The target is a DUF1318 domain-containing protein from Alphaproteobacteria, and the binder is a 79-residue minibinder.

Target sequence: MKKFIQTTLMAAIITGFAIGSAFAMDLSSAKSSGLIGEKPNGLVEATLPNPSADITDLVNTTNAGRLDVYKQMADKQAIPLKEVQAIAAQKIYDLAQPGEFLMKNGKWVKK

Starting binder sequence: SNMTKEEVEKFAEEVLKELKEALKKAKTVKEAQDIAFETLDYVKEHLEGRDYRQLLRKVLEPAFEFIFKNFMLGNEENQ

All the structures and outcomes below are computed, with each complex predicted and then judged at its binding interface; nothing here has been measured.

The first candidate carries two mutations, L60I and E76G, in the starting sequence, which is the working design for now. L60 sits on the binder's helix 3 and packs against the target's I87. E76 lies in the loop at the binder's C-terminal end and has no steady contact with the target. I wonder if you could help me understand the effect of L60I and E76G together on how well the binder recognises the target.

Result: Recognition is predicted to suffer, so the working design stays as it is. I60 still packs on I87 and adds the target's M73, while G76 touches nothing steadily. Elsewhere, the binder's Q33 loses its contact with M73. The contacts at the mutated positions don't explain the drop, and with two mutations made at once neither can be blamed alone.

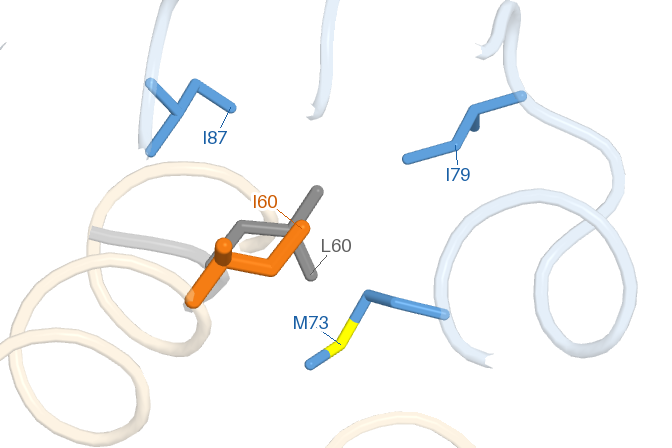
Close-up of L60I, with the old side chain in gray, the new one in orange and the target's M73, I79 and I87 in blue. Dashes in these pictures mark polar contacts in a single prediction; the text counts only contacts that most of the models share.

The next candidate changes L73, in the loop after helix 3, to aspartate. L73 packs on the target's I92 and L95, two hydrophobic residues. Is L73D expected to be affinity-enhancing or affinity-reducing?

Result: Expected to be reducing, and the mutation is not kept. D73 packs on the target's L27 and forms a salt bridge with its R66, and the binder's E65 gains a salt bridge with K91. Even so, the prediction is worse. A likely reason is that a charged side chain is a poor substitute for the hydrophobic contact L73 makes with I92 and L95.

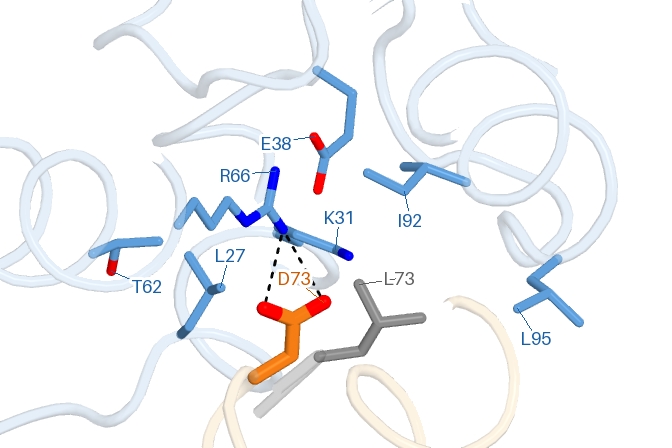
Close-up of L73D, with the target's L27, K31, E38, T62, R66, I92 and L95.

Now take F68, near the end of helix 3. Its ring packs on the target's R66, Y70 and I92. Would the binder bind better or worse after F68D?

Result: Far worse, according to the prediction, and F68 stays. The model no longer places the binder with any confidence, so no new contacts can be read for D68. The probable cause is the swap of a large aromatic side chain for a small charged one, which cannot cover the same hydrophobic surface.

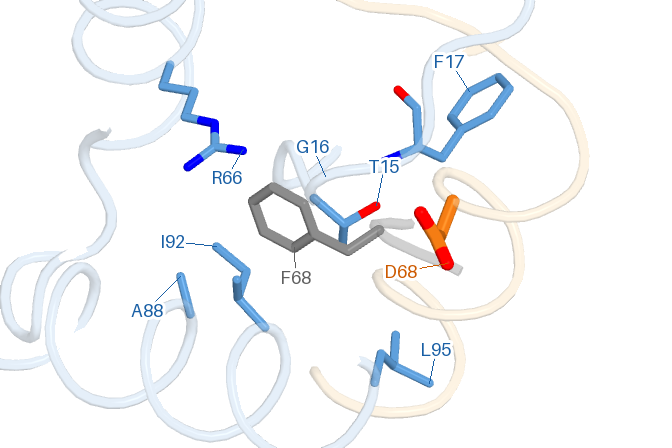
Close-up of F68D, with the target's T15, G16, F17, R66, A88, I92 and L95.

The following candidate returns to position 60 on helix 3, where L60 packs on the target's I87, and puts in the largest natural side chain. What verdict would you give L60W for binding the target?

Result: Strongly unfavourable; predicted binding goes down by a large margin, and L60 remains. W60 packs on the target's M73, Q77 and I87, so it touches more of the target than leucine does. Contacts alone therefore don't explain the loss. Tryptophan may simply be too bulky for this spot.

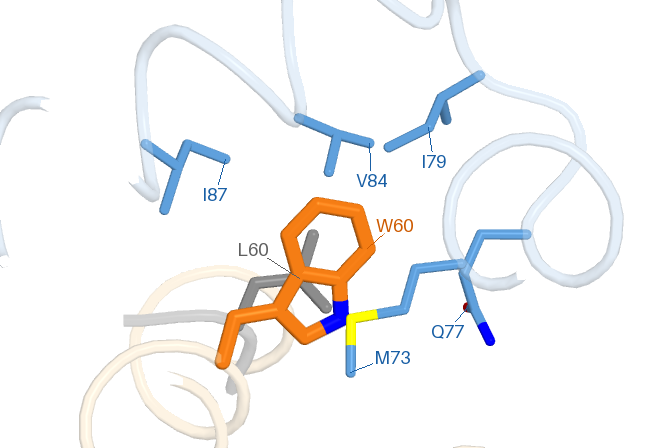
Close-up of L60W, with the target's M73, Q77, I79, V84 and I87.

A22 sits on the binder's helix 1 and packs on I5, close to the target's N-terminus. What happens to affinity for the target when A22L is introduced into the binder?

Result: Affinity is predicted to hold steady, and the working design is left unchanged. L22 packs on the same I5 and on nothing new. Extra hydrophobic bulk appears to bring no benefit here, perhaps because it reaches no further target residue.

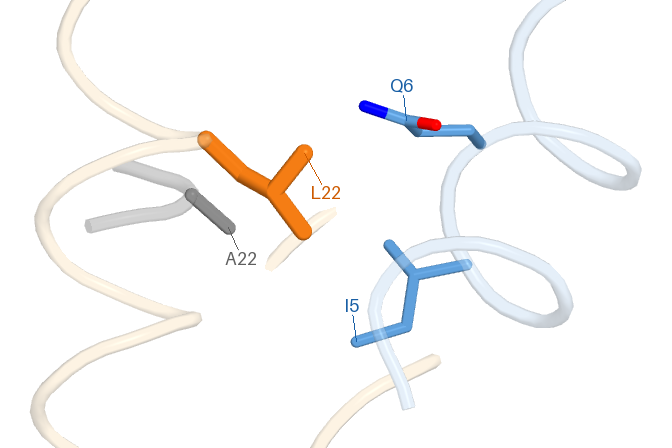
Close-up of A22L, with the target's I5 and Q6.

E18, also on helix 1, packs on the target's F4. The candidate replaces it with tyrosine, trading a charge for an aromatic ring. I wonder if you could help me understand the effect of E18Y on how well the binder recognises the target.

Result: Recognition looks essentially the same in the prediction, and E18 stays. Y18 has no steady contact with the target, while the binder's L56 picks up the target's Q77. Since losing the F4 contact costs nothing visible, that contact probably contributes little.

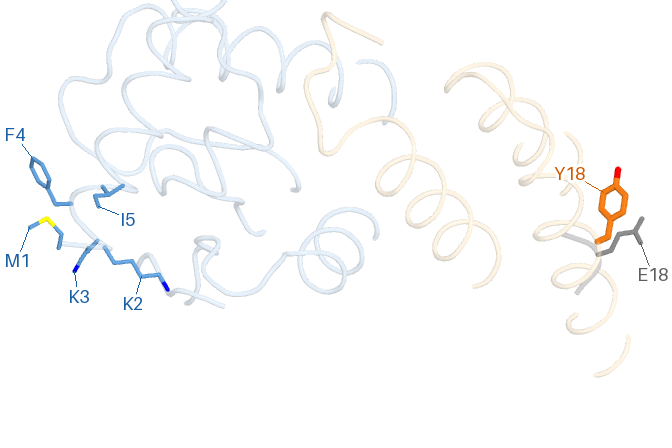
Close-up of E18Y, with the target's M1, K2, K3, F4 and I5.

Back in the loop after helix 3, L73 still packs on the target's I92 and L95. This time it becomes serine, which is small and polar but uncharged. Is L73S expected to be affinity-enhancing or affinity-reducing?

Result: Expected to be reducing, so L73 is retained. S73 makes only slight contact with the target's K31, and both hydrophobic partners are gone. Together with L73D, this suggests that the loss of hydrophobic contact matters here, whether or not the replacement carries a charge.

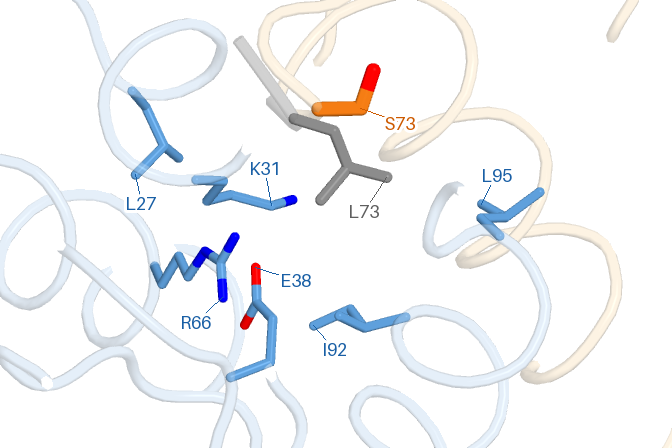
Close-up of L73S, with the target's L27, K31, E38, R66, I92 and L95.

Position 68 on helix 3 comes up again, with F68 packed on the target's R66, Y70 and I92. The new residue is threonine, which is small and uncharged. Would the binder bind better or worse after F68T?

Result: Far worse, by the prediction, and F68 is kept. Once more the binder has no reliable placement on the target, so T68 has no contacts to describe. As aspartate and threonine both fail badly in the model, the missing aromatic bulk is a likelier explanation than charge alone.

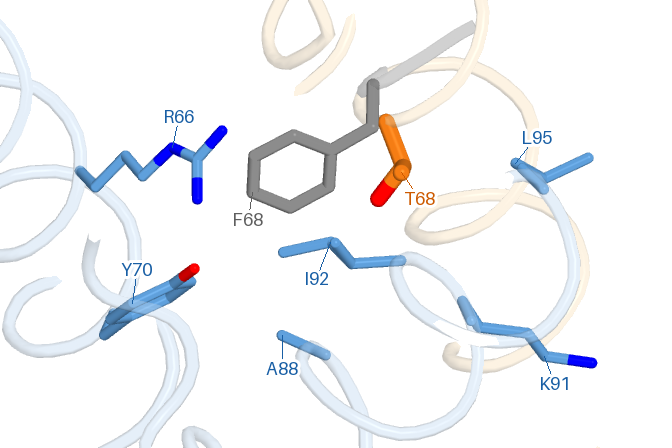
Close-up of F68T, with the target's R66, Y70, A88, K91, I92 and L95.

The next candidate pairs L19I with F37V. L19, on helix 1, has only a slight contact with the target's I5. F37, on helix 2, packs on the target's M73 and K76. What verdict would you give L19I and F37V together for binding the target?

Result: Unfavourable; predicted binding goes down, and neither mutation is kept. I19 touches I5 as slightly as before. V37 keeps K76 but loses M73, and its backbone forms a hydrogen bond to Q77. Elsewhere the binder's Q33 gains V69, D41 gains a hydrogen bond to Q77, and E65 gains a salt bridge with K91. These gains don't account for the worse result, and the pairing leaves open which mutation is responsible.

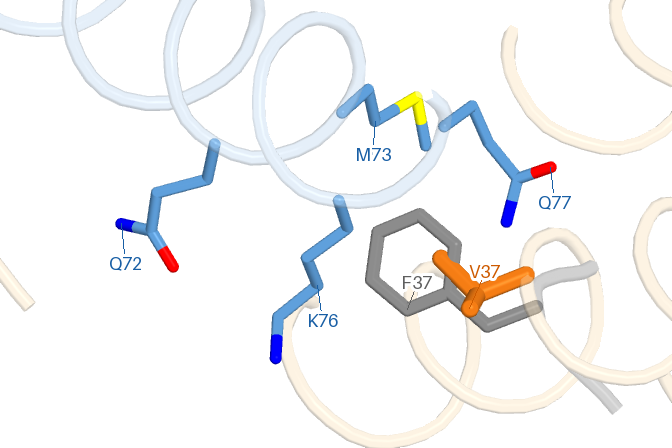
Close-up of F37V, with the target's Q72, M73, K76 and Q77.

On helix 3, F64 packs on five target residues: Y70, M73, V84, I87 and A88. Nearby I67 has only a slight contact with M73. The candidate makes F64Y and I67F together. What happens to affinity for the target when both are introduced into the binder?

Result: Affinity is predicted to fall sharply, and the working design does not change. The binder's placement becomes too uncertain for contacts to be read at either position. Tyrosine's added hydroxyl may sit badly among hydrophobic neighbours, but the larger side chain at 67 could equally be at fault, and this pair cannot separate them.

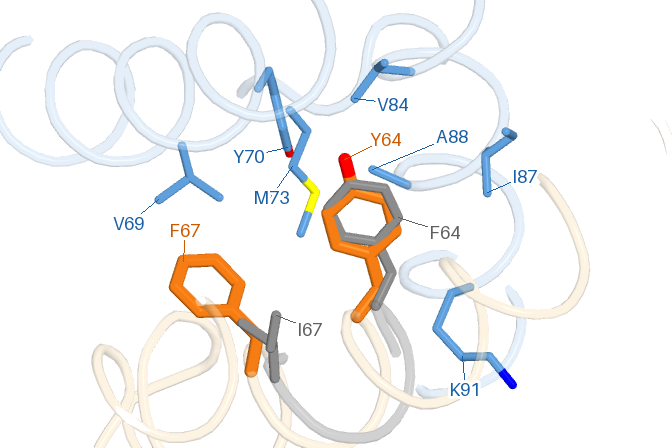
Close-up of F64Y and I67F, with the target's V69, Y70, M73, V84, I87, A88 and K91.

F37 on helix 2, packed on the target's M73 and K76, is now changed alone, from a large aromatic to a small acid. I wonder if you could help me understand the effect of F37D on how well the binder recognises the target.

Result: Recognition is predicted to improve, and F37D joins the working design. D37 still packs on K76, and its backbone forms a hydrogen bond to Q77. The binder's D41 also gains a hydrogen bond to Q77, while Y52 loses one to that residue and F64 loses M73. A negative charge beside the positive K76 is a plausible reason for the gain.

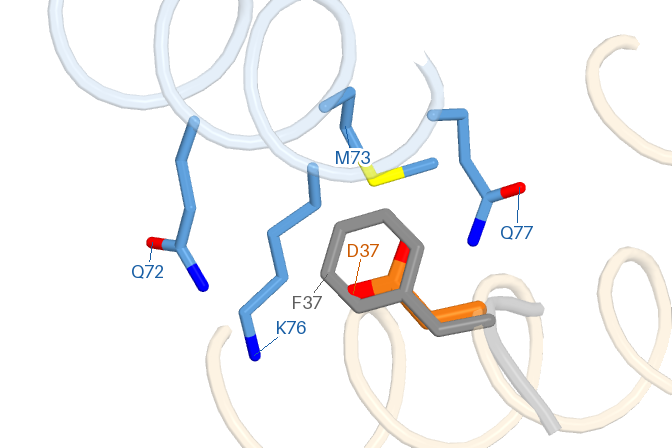
Close-up of F37D, with the target's Q72, M73, K76 and Q77.

With D37 in place, Q33, one helical turn earlier on helix 2, packs on the target's M73 and uses its side chain to form a hydrogen bond to the backbone of V69. Is Q33L expected to be affinity-enhancing or affinity-reducing?

Result: Expected to be enhancing, so Q33L is carried forward beside F37D. L33 gives up the hydrogen bond but packs on V69, Q72 and M73. Leucine probably suits this place because V69 and M73 are themselves hydrophobic.

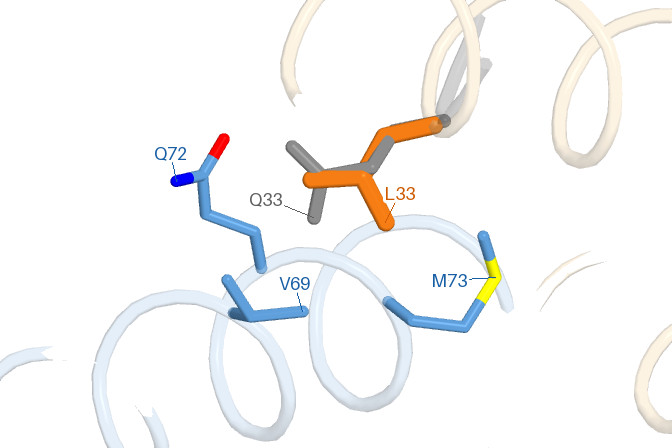
Close-up of Q33L, with the target's V69, Q72 and M73.

The next candidate combines E65K, on helix 3, with M72P, in the loop that follows. E65 packs on the target's K91 and L95, and M72 packs on R66 and V69. Would the binder bind better or worse after E65K and M72P?

Result: Far worse, the prediction says, and both are dropped. The binder settles differently on the target. K65 still packs on K91 and L95, but P72 has only slight contact with L27 and R66. L33 loses Q72, and L73 loses L95. Placing lysine against K91 sets two positive charges together, which may contribute, though M72P cannot be cleared from this result.

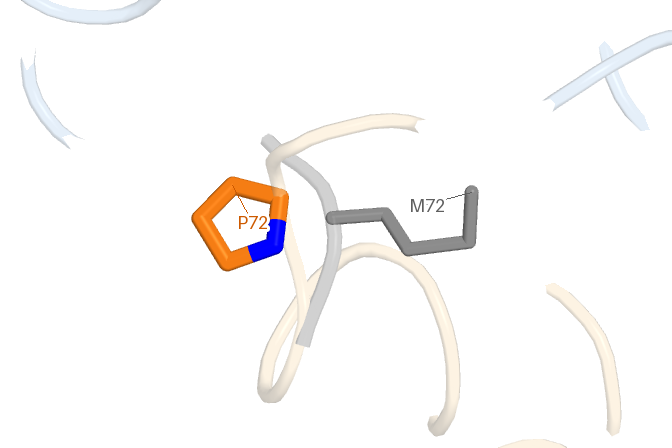
Close-up of M72P, with the old binder laid onto the new pose and no target residue close enough to be drawn.

M72P returns, this time with L73M. In the working design, M72 packs on the target's R66 and V69, and L73 on I92 and L95. What verdict would you give M72P and L73M together for binding the target?

Result: Favourable; predicted binding goes up, and both mutations enter the working design. The binder shifts on the target again. P72's backbone forms a hydrogen bond to R66, and M73 packs on a new group: L27, L58, T61 and T62. F64 gains I87 but loses Y70, F68 gains V69, and E65 loses L95. M73's hydrophobic side chain probably benefits from L27 and L58, but the two mutations share the credit.

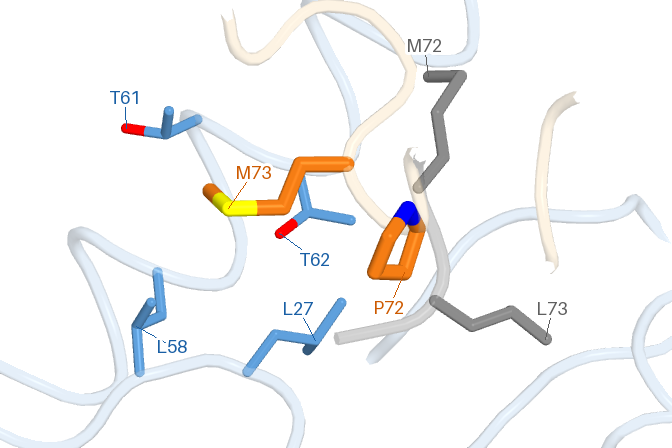
Close-up of M72P and L73M, with the old binder laid onto the new pose and the target's L27, L58, T61 and T62.

In this shifted position, E65 on helix 3 packs on the target's K91. The candidate replaces it with tyrosine. What happens to affinity for the target when E65Y is introduced into the binder?

Result: Affinity is predicted to fall, and E65 stays. Y65 packs on K91 and also on L95. F64 gains V69, Y70 and M73 but loses I87, F68 loses I92, and R57 loses a hydrogen bond to Q90. The likely cost is the loss of a negative charge next to K91.

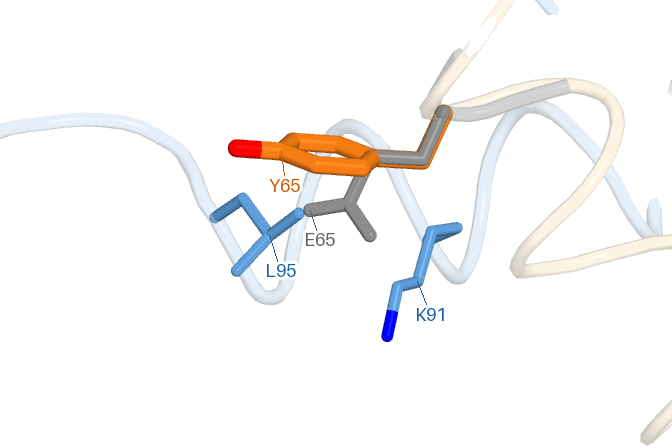
Close-up of E65Y, with the old binder laid onto the new pose and the target's K91 and L95.

The same E65, packed on K91, is next changed to phenylalanine, an aromatic without tyrosine's hydroxyl. I wonder if you could help me understand the effect of E65F on how well the binder recognises the target.

Result: Recognition is predicted to suffer, and the mutation is not kept. F65 packs on K91 and L95, and F64 gains V69 and Y70, but R57 again loses its hydrogen bond to Q90. As with tyrosine, the added contacts don't make up for the change, which fits the idea that the negative charge beside K91 is useful.

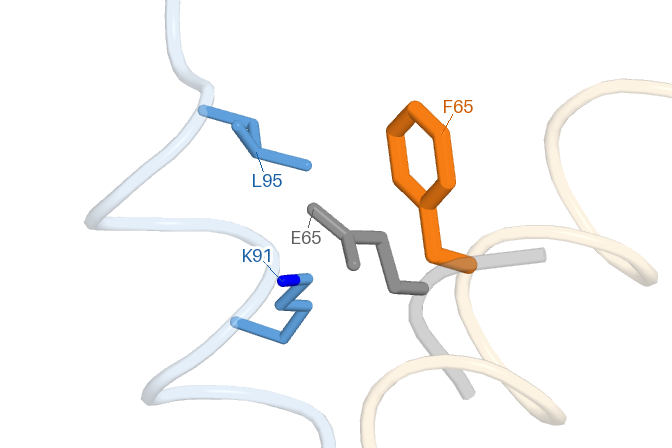
Close-up of E65F, with the target's K91 and L95.

The best design overall is therefore the working design with F37D, Q33L, M72P and L73M, and it is predicted to be far better than the starting sequence.

Final binder sequence: SNMTKEEVEKFAEEVLKELKEALKKAKTVKEALDIADETLDYVKEHLEGRDYRQLLRKVLEPAFEFIFKNFPMGNEENQ

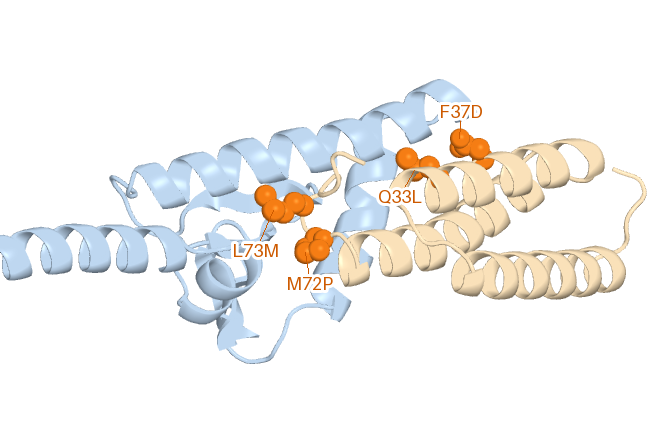
The whole final complex, with the target in pale blue, the binder in pale orange and the side chains that differ from the start as orange spheres.

What does this target want from a binder? The predictions favor an interface carried by helices 2 and 3 and the loop after them. On helix 3, position 68 needs a large aromatic: F68 packs on R66, V69, Y70 and I92, and both small replacements fail badly. Leucine is the best residue tried at 60, against M73 and I87; tryptophan is much worse, while isoleucine was tested only alongside another mutation. F64 is worth keeping against V84, I87 and A88, although its one replacement was also paired.

Charge matters at the edges. Acids are favored at 37, near K76, and at 65, near K91, where aromatics do worse despite extra contacts. Lysine at 65 is best avoided too, with the caution that it was tried only with M72P. On helix 2, position 33 favors leucine over glutamine, against V69, Q72 and M73. At 73 the side chain should be hydrophobic: aspartate and serine both lose out to leucine, and methionine does well together with P72. Helix 1 offers little to work with, since changes at 18 and 22 leave the prediction flat. More contacts do not by themselves mean a better predicted binder; the kind of side chain has to suit its neighbours.